The binder covers a patch of the PhnA protein, from unclassified Deltaproteobacteria, where a glycine-containing loop and neighbouring helices present a mixture of acidic and basic side chains. It is an antibody Fv, numbered sequentially along each chain. Every structure and every verdict on binding here comes from prediction, and none has been checked by experiment.

Target sequence: MARGLDRHRERLEALSLLGKNLTRRAGAKCELCEGTVGKVAALEIPPLPEEPEIERCALLCESCHRVVDGGRLSPDDLRFLETSAWSDLPVVQVMSVRLLRRLAEDSVHWASSLLDSLYLSPEVEEWLKAK

Starting heavy and light chains: VH: QVQLQQSGAELVKPGASVKLSCKASGYTFTDYAMYWVKQRPGQGLEWIGEILPRRASTNFNEKFKSKATLTVDKSSSTAYMQLSSLTSEDSAVYYCTRMNYRDYWGQGTLVTVSA VL: DIQMTQSPASLSVSVGETVTITCRASENINNKLAWYQQKQGKSPQLLVYAASSLRDGVPSRFSGSGSGTQYSLKINSLQSEDFGSYYCQHYSVTTITFGGGTKLEIK

Modelled complex:
């Protein structure tokens, strides 16, 4: 019990320390939709490494945070994936592909077409295999 | 192949609590929110709340915020809803559902609160 | 919070008739509206999402329409298997609101 709480607190502290660097990388914008409205916050993108790594974190607005976590998708609101899926940042491409796969499962045809055209680096492919 | 299997009917006394389960299979449990819906006999559907299994974050219909507690067990792909301080108003069928643009529903769990 | 007012509450109709069910939102919901069908003794099933998009496998006699605060579900040439209850639903990122429902009874 006490050890689990201490490890949780240590992880949150490590994420906070990454916050300045993450905000600089993101240009203070949501790294998925590039929106500037509202608050953005760091999110670790699974699978989680033993220690938090900036390469596996994204700065996201509240709405993108929720959809990445499994919240309900609205395809018309997610057209930004047509841009984010081509990101040079592996974490952004991973999030984008996971969302596109969920849209494609729901028969959203533009998402299926985009998935068919994407080039995925070995790093991104390996990340997507691990859940 | 997506299936949501709910626990069996409950007969409970007023003032007690009950914990309902919803076991998911056929999809990646942590990728989709789980929703809970109430339907009293002969009545309409009411949204109770949602849980996002990856981080166990929740959102509730304000009407149910003090009535329902939502949890998950990621290792068994099972969502739970606990209903507290039961009254006759809580007698209903309760559904778990994955509501995206392709929906999947459990078969419903009947809860009967009887003195 | 958004209120959804659905009408009529019930309707008695004959096979072959055309039925329209309406749903009014208390504010603009930008087509974030779904329609569900619930046959007696069964779980609800999605018919329409995004106001007018039919879920795969739903017969073409069903159609959704509307925008802003006013939405409708139309059933052309009603079949005996269409009886049951119908619900509109507003959905947002964090919340869901169902309409009060329409019980469709075969006359």
């Amino acid at each position: 019990m006490a050890r689990g709480l201490d490890r949780h607190r240590e992880r949150l502290e490590a994420l906070s320390l990454l916050g300045k660097n993450l905000t600089r990388r993101a240009g203070a914008k949501c790294e998925l939709c590039e929106g500037t409205v509202g608050k953005v916050a760091a999110l670790e993108i699974p699978p989680l490494p033993e220690e938090p790594e900036i390469e596996r974190c994204a700065l996201l607005c509240e709405s993108c945070h929720r959809v990445v976590d499994g919240g309900r998708l609205s395809p018309d609101d997610l057209r930004f994936l047509e841009t984010s899926a081509w990101s040079d940042l592996p974490v952004v491409q991973v999030m984008s592909v996971r969302l596109l796969r969920r849209l494609a499962e729901d028969s959203v045809h533009w998402a299926s077409s985009l998935l068919d055209s994407l080039y995925l680096s070995p790093e991104v492919e390996e990340w997507l295999k691990a859940k | 192949q997506v299936q949501l299997q709910q626990s069996g009917a409950e007969l409970v006394k007023p003032g007690a609590s009950v914990k309902l389960s919803c076991k998911a299979s056929g999809y990646t449990f942590t990728d989709y929110a789980m929703y809970w819906v109430k339907q009293r006999p002969g009545q309409g559907l009411e949204w109770i709340g949602e849980i996002l299994p990856r981080r166990a974050s929740t959102n509730f219909n304000e009407k149910f915020k003090s009535k329902a507690t939502l949890t998950v067990d990621k290792s068994s792909s099972t969502a739970y809803m606990q209903l507290s301080s039961l009254t006759s108003e809580d007698s209903a069928v309760y559904y778990c559902t994955r509501m995206n643009y392709r929906d999947y529903w459990g078969q419903g769990t009947l809860v009967t609160v009887s003195a | 919070d958004i209120q959804m007012t659905q009408s009529p509450a019930s309707l008695s109709v004959s096979v072959g008739e055309t039925v329209t069910i309406t749903c009014r939102a208390s504010e603009n919901i930008n087509n974030k509206l779904a329609w569900y069908q619930q046959k007696q003794g069964k779980s609800p099933q999605l018919l329409v999402y995004a106001a007018s998009s039919l879920r795969d496998g739903v017969p073409s006699r069903f159609s959704g329409s509307g925008s802003g605060t006013q939405y409708s579900l139309k059933i052309n040439s009603l079949q005996s298997e269409d009886f049951g209850s119908y619900y509109c639903q507003h959905y947002s990122v964090t919340t869901i609101t169902f309409g009060g429902g329409t019980k469709l009874e075969i006359k």

At the outset, the heavy chain meets the target's Arg66 to Pro75 stretch and the helix bearing target Arg102, Glu105 and Asp106, while the light chain reaches target Arg66, Arg72, Asp77 and Ser107. Each candidate is built from the best design so far, the incumbent, and compared with it.

The first candidate carries heavy-chain Tyr35Arg, replacing a CDR-H1 tyrosine that grazes target Arg72. Computed binding goes down sharply. No reliable complex emerges, perhaps because the substitution brings a positive charge close to the target's arginine.

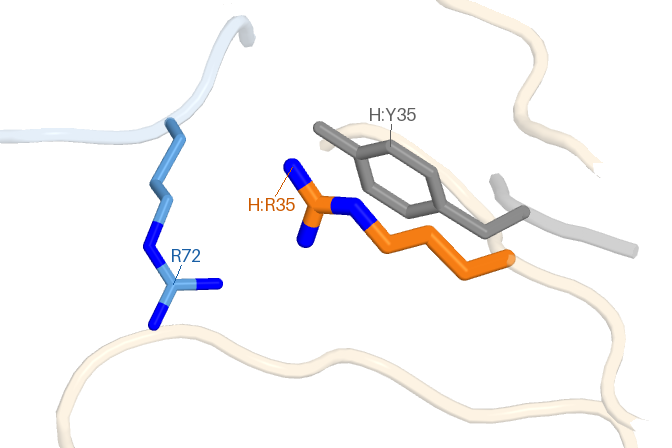
Heavy-chain Tyr35Arg beside target Arg72, with the old side chain in gray, the new one in orange and the target in blue. Only one of the repeated predictions is pictured each time, with dashes for its possible hydrogen bonds; the discussion ignores those that don't recur across predictions.

Heavy-chain Arg55Tyr alters a CDR-H2 arginine that forms a salt bridge with target Asp69, rests against Leu43 and hydrogen-bonds to the Glu44 backbone. The candidate scores below the incumbent. Its placement is uncertain, and in this setting a neutral ring apparently fails to make up for the lost charge pair.

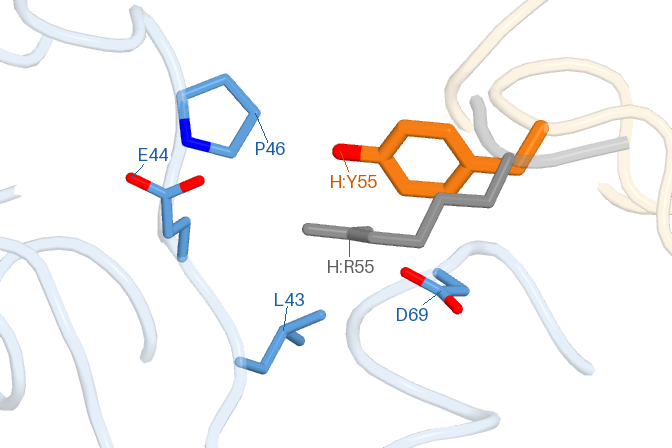
Heavy-chain Arg55Tyr with target Leu43, Glu44, Pro46 and Asp69.

Next come heavy-chain Leu52Ile and Asn100Ser. The CDR-H2 leucine lies against target Arg66, Asp69 and Gly70, and the CDR-H3 asparagine hydrogen-bonds to target Asp106 and the Leu73 backbone. The pair outperforms the incumbent in silico and replaces it. Ile52 adds contact with target Gly71, while Ser100 keeps the Asp106 bond but releases Leu73. Compact side chains may fit this loop more comfortably, though neither substitution can be credited alone.

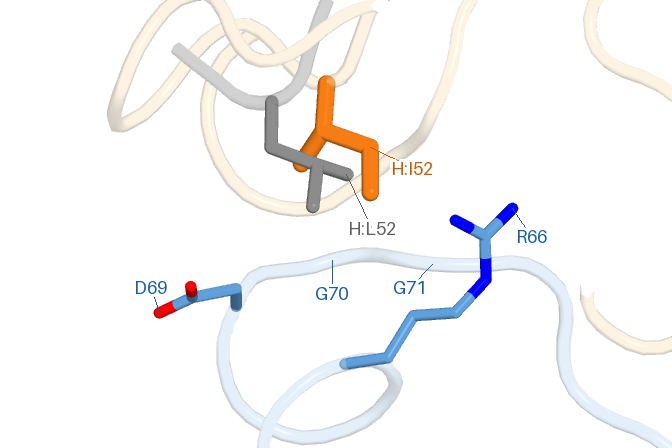
Heavy-chain Leu52Ile with target Arg66, Asp69, Gly70 and Gly71.

Heavy-chain Pro53Ile, at a CDR-H2 position with no lasting target contact, is combined with light-chain Val93Ile, where the CDR-L3 valine brushes target Arg66. The result is inferior by the score. Ile93 touches target Ser63 and Arg66 and bonds to the latter through its backbone, but Ile53 finds no partner and heavy-chain Ile52 leaves target Gly70. The proline may have been helping to shape its loop.

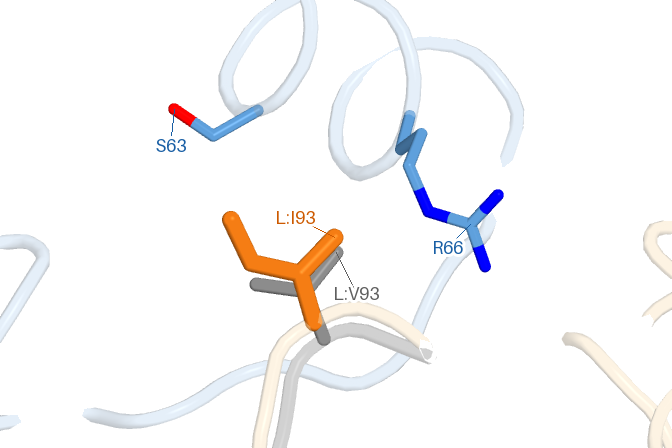
Light-chain Val93Ile with target Ser63 and Arg66.

Another candidate joins heavy-chain Tyr101Asp to light-chain Asp56Arg. The CDR-H3 tyrosine leans on target Pro75 and Asp106, and the CDR-L2 aspartate only skims target Ser107. Computed binding goes down. Arg56 hydrogen-bonds to target Ser107, but Asp101 touches just Leu73. Trading a broad ring for a carboxylate near the acidic target Asp106 is a plausible cost.

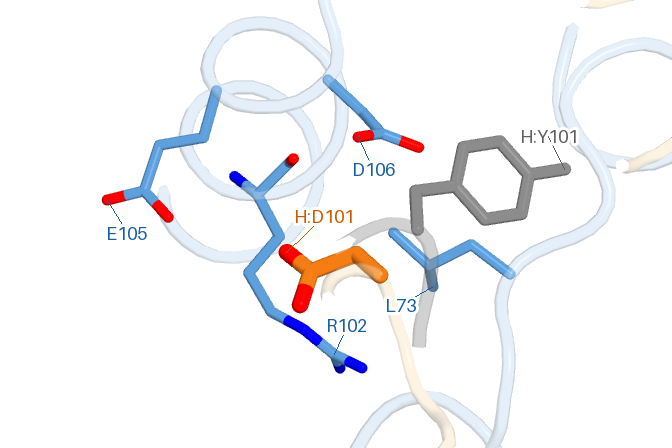
Heavy-chain Tyr101Asp with target Leu73, Arg102, Glu105 and Asp106, the old binder overlaid on the new pose.

Heavy-chain Ile52Met changes the side chain nestled against target Arg66 and Asp69 to Gly71, while light-chain Asp56His changes the one at the edge of target Ser107. This candidate scores far below the incumbent, with no dependable pose. A long, flexible methionine may fit the loop poorly, although the histidine could also be responsible.

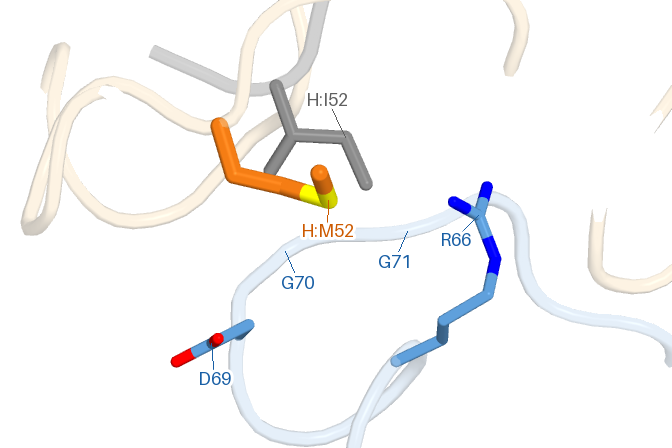
Heavy-chain Ile52Met with target Arg66, Asp69, Gly70 and Gly71.

Heavy-chain Asp31Trp and Arg98His affect a CDR-H1 residue whose backbone bonds to target Arg102 and a CDR-H3 residue that forms salt bridges with target Glu105 and Asp106. The design underperforms badly in silico. It cannot be placed with confidence, plausibly because both substitutions remove charges that complement this helix: histidine is shorter than arginine and mostly neutral, and tryptophan is bulky and uncharged.

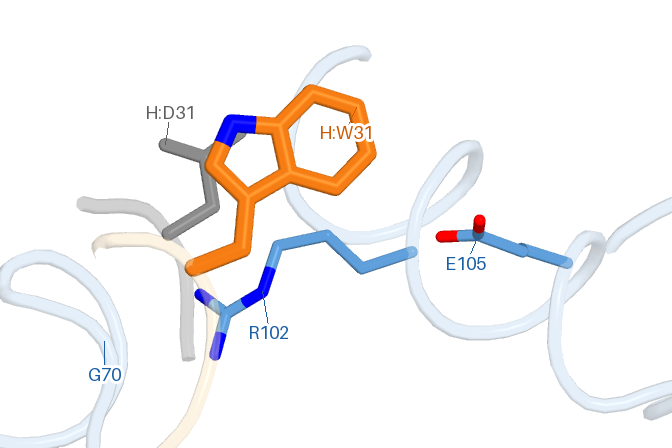
Heavy-chain Asp31Trp with target Gly70, Arg102 and Glu105.

With heavy-chain Ile52Asp and Ser100Ala, the residues replaced are the isoleucine covering target Asp69 and its neighbours and the serine bonded to target Asp106. Computed binding goes down steeply, and the arrangement of the complex is unresolved. An aspartate would probably be repelled by target Asp69, and alanine has no hydroxyl to offer Asp106.

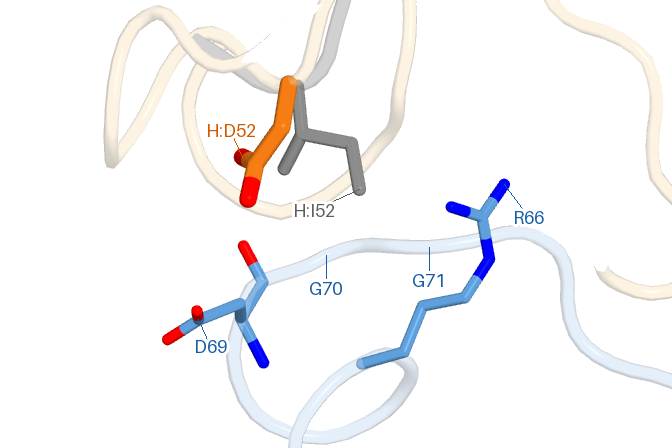
Heavy-chain Ile52Asp with target Arg66, Asp69, Gly70 and Gly71, the variant overlaid on the earlier design's pose.

Heavy-chain Arg55Tyr is now paired with light-chain Val93Ile. In the incumbent, the arginine holds its salt bridge to target Asp69 and the valine lightly touches target Arg66. The combination is far inferior by the score and yields no trustworthy pose. Possibly nothing in this design compensates for the missing salt bridge, but the share of each substitution is unknown.

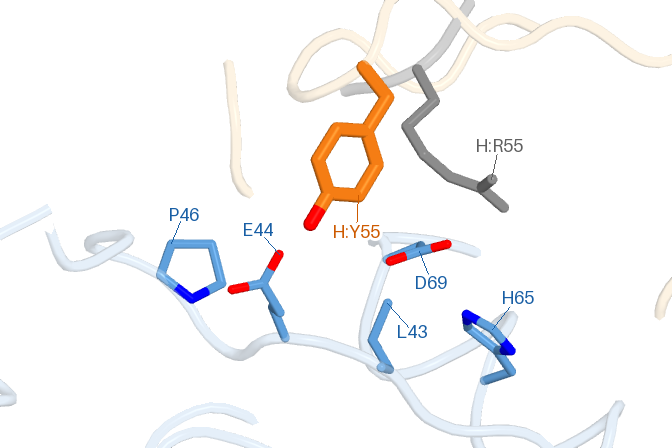
Heavy-chain Arg55Tyr with target Leu43, Glu44, Pro46, His65 and Asp69.

Heavy-chain Asp31His revisits the residue whose backbone bonds to target Arg102, and heavy-chain Ser57Asp changes a CDR-H2 serine that has no consistent partner. The candidate scores well below the incumbent, again without a credible complex. Any side chain could in principle keep a backbone bond, so the loss of negative charge near target Arg102 may matter, as may the acid added to the loop facing target Asp69.

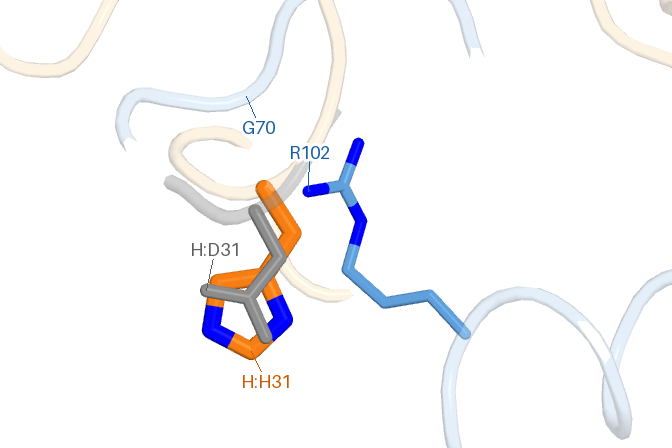
Heavy-chain Asp31His with target Gly70 and Arg102.

Light-chain Arg55Met replaces a CDR-L2 arginine that makes no steady contact with the target. Computed binding goes up, and this becomes the incumbent. Met55 does not engage the target either. Elsewhere, heavy-chain Asp31 settles against target Arg102, heavy-chain Arg54 moves toward target Pro46 and the like-charged Arg98, and heavy-chain Ile52 leaves the glycines. The gain belongs to this single substitution and is probably indirect, since the contacts do not clearly explain it.

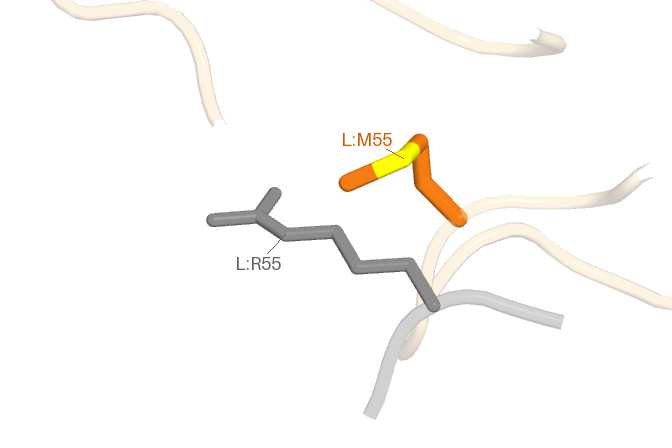
Light-chain Arg55Met, with no target residue near enough to be drawn.

Heavy-chain Tyr32Trp enlarges a CDR-H1 ring that lies on target Arg102 and hydrogen-bonds to Glu105, while heavy-chain Asn59Tyr replaces a CDR-H2 residue on the fringe of target Arg66. The candidate scores about level with the incumbent, which stays. Trp32 spreads across target Leu73, Arg102, Glu105 and Asp106, and Tyr59 rests on target Arg66. The extra packing may merely offset the lost Glu105 bond and other contacts shed nearby.

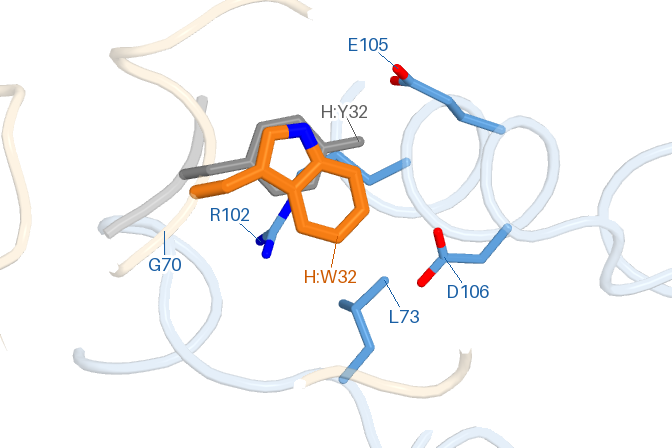
Heavy-chain Tyr32Trp with target Gly70, Leu73, Arg102, Glu105 and Asp106.

Heavy-chain Arg55Glu reverses the charge of the residue that engages target Leu43, Glu44 and Asp69. It comes with heavy-chain Ser100His, whose serine currently bonds to target Arg102. The pair underperforms in silico. His100 touches target Leu73 and bonds to Arg102 and Asp106, but Glu55 sits close to target Asp69, and that repulsion likely outweighs the new contacts.

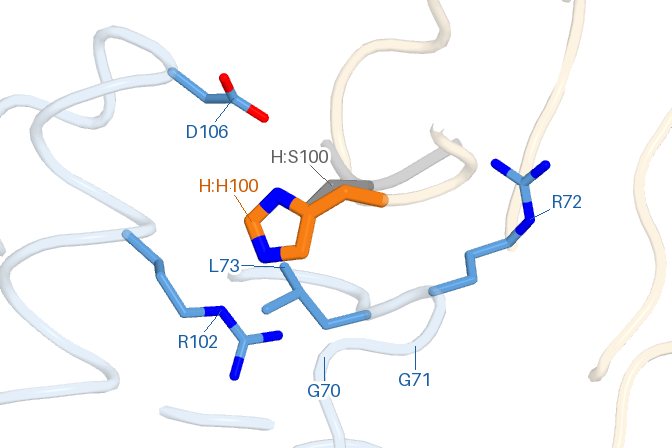
Heavy-chain Ser100His with target Gly70 to Leu73, Arg102 and Asp106.

Heavy-chain Tyr32Asn and Arg55Tyr replace, respectively, the ring contacting target Arg102 and Glu105 and the arginine contacting target Leu43, Glu44 and Asp69. This design is superior by the score and takes over as incumbent. Asn32 touches and hydrogen-bonds to target Arg102, while Tyr55 lies against target Pro46 and Asp69. Heavy-chain Thr28 gains a backbone bond to target Glu105 and heavy-chain Ser100 one to target Leu73, although light-chain Lys32 loses its salt bridge with target Asp77.

The smaller residue at heavy-chain 32 may let CDR-H1 settle differently against the helix. Because Arg55Tyr featured in earlier losses, its value seems to depend on the surrounding sequence, and neither substitution is isolated here.

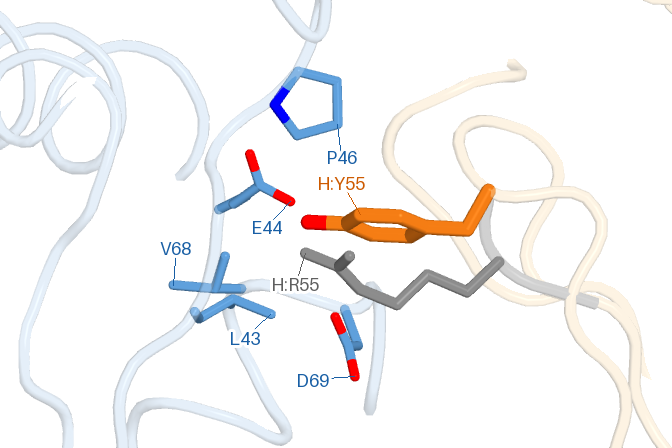
Heavy-chain Arg55Tyr with target Leu43, Glu44, Pro46, Val68 and Asp69.

Heavy-chain Arg98His changes the residue now paired with target Asp106, and light-chain Tyr49Phe removes the hydroxyl from a framework ring lying on target Ser74 and Pro75. Computed binding goes down. His98 has no stable target contact and Phe49 retains only Ser74. Heavy-chain Ser100 and Tyr104 pick up hydrogen bonds to target Asp106, but these seem a poor replacement for the salt bridge.

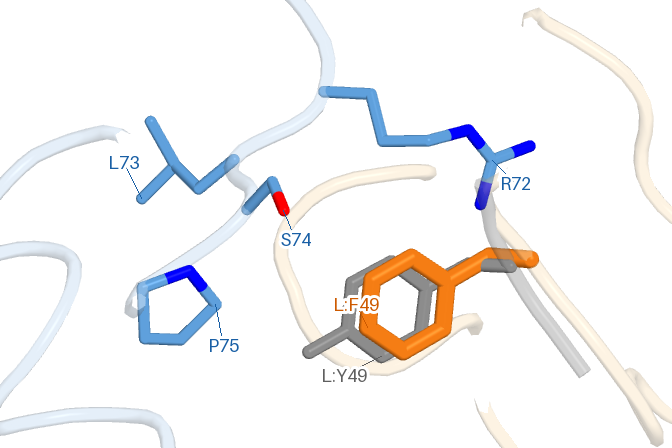
Light-chain Tyr49Phe with target Arg72, Leu73, Ser74 and Pro75.

The best design overall carries heavy-chain Tyr32Asn, Leu52Ile, Arg55Tyr and Asn100Ser, together with light-chain Arg55Met. It scores far above the starting antibody, and its interface is predicted with confidence.

Final heavy and light chains: VH: QVQLQQSGAELVKPGASVKLSCKASGYTFTDNAMYWVKQRPGQGLEWIGEIIPRYASTNFNEKFKSKATLTVDKSSSTAYMQLSSLTSEDSAVYYCTRMSYRDYWGQGTLVTVSA VL: DIQMTQSPASLSVSVGETVTITCRASENINNKLAWYQQKQGKSPQLLVYAASSLMDGVPSRFSGSGSGTQYSLKINSLQSEDFGSYYCQHYSVTTITFGGGTKLEIK

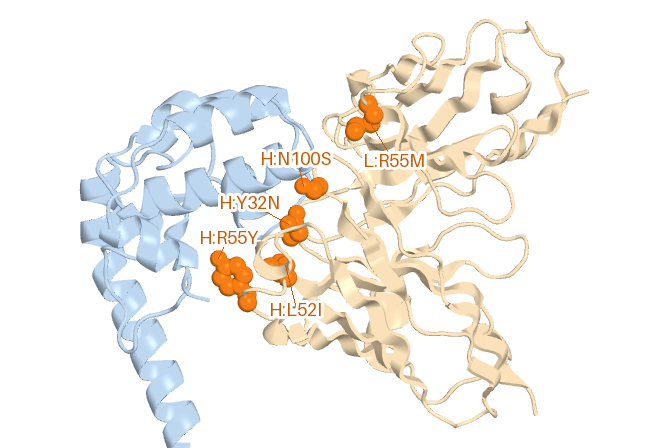
The whole final complex, with the target in pale blue, the binder in pale orange and the side chains that differ from the start as orange spheres.

Against this target, the predictions favor matching each charged patch with a suitable partner. Target Arg66 pairs with heavy-chain Glu50 and bonds to heavy-chain Tyr35. Target Arg72 is held by heavy-chain Asp103 and the polar light-chain Tyr36 and Gln89, with light-chain Tyr91 alongside. On the helix, the preferred design keeps a positive heavy-chain Arg98 for target Asp106 and sets small polar or acidic side chains, heavy-chain Asp31, Asn32 and Ser100, around target Arg102.

The predictions also favor a branched hydrophobic residue at heavy-chain 52 and aromatic rings over the target's prolines: heavy-chain Tyr101 and light-chain Tyr49 on Pro75 and, in the final sequence context, heavy-chain Tyr55 on Pro46. Away from the interface, methionine is preferred to arginine at light-chain 55. The changes to avoid, judging mostly from paired substitutions, are acids at heavy-chain 52, 55 or 101, arginine at heavy-chain 35, histidine at heavy-chain 98 and bulky rings at heavy-chain 31. Added contact alone does not reliably raise predicted binding.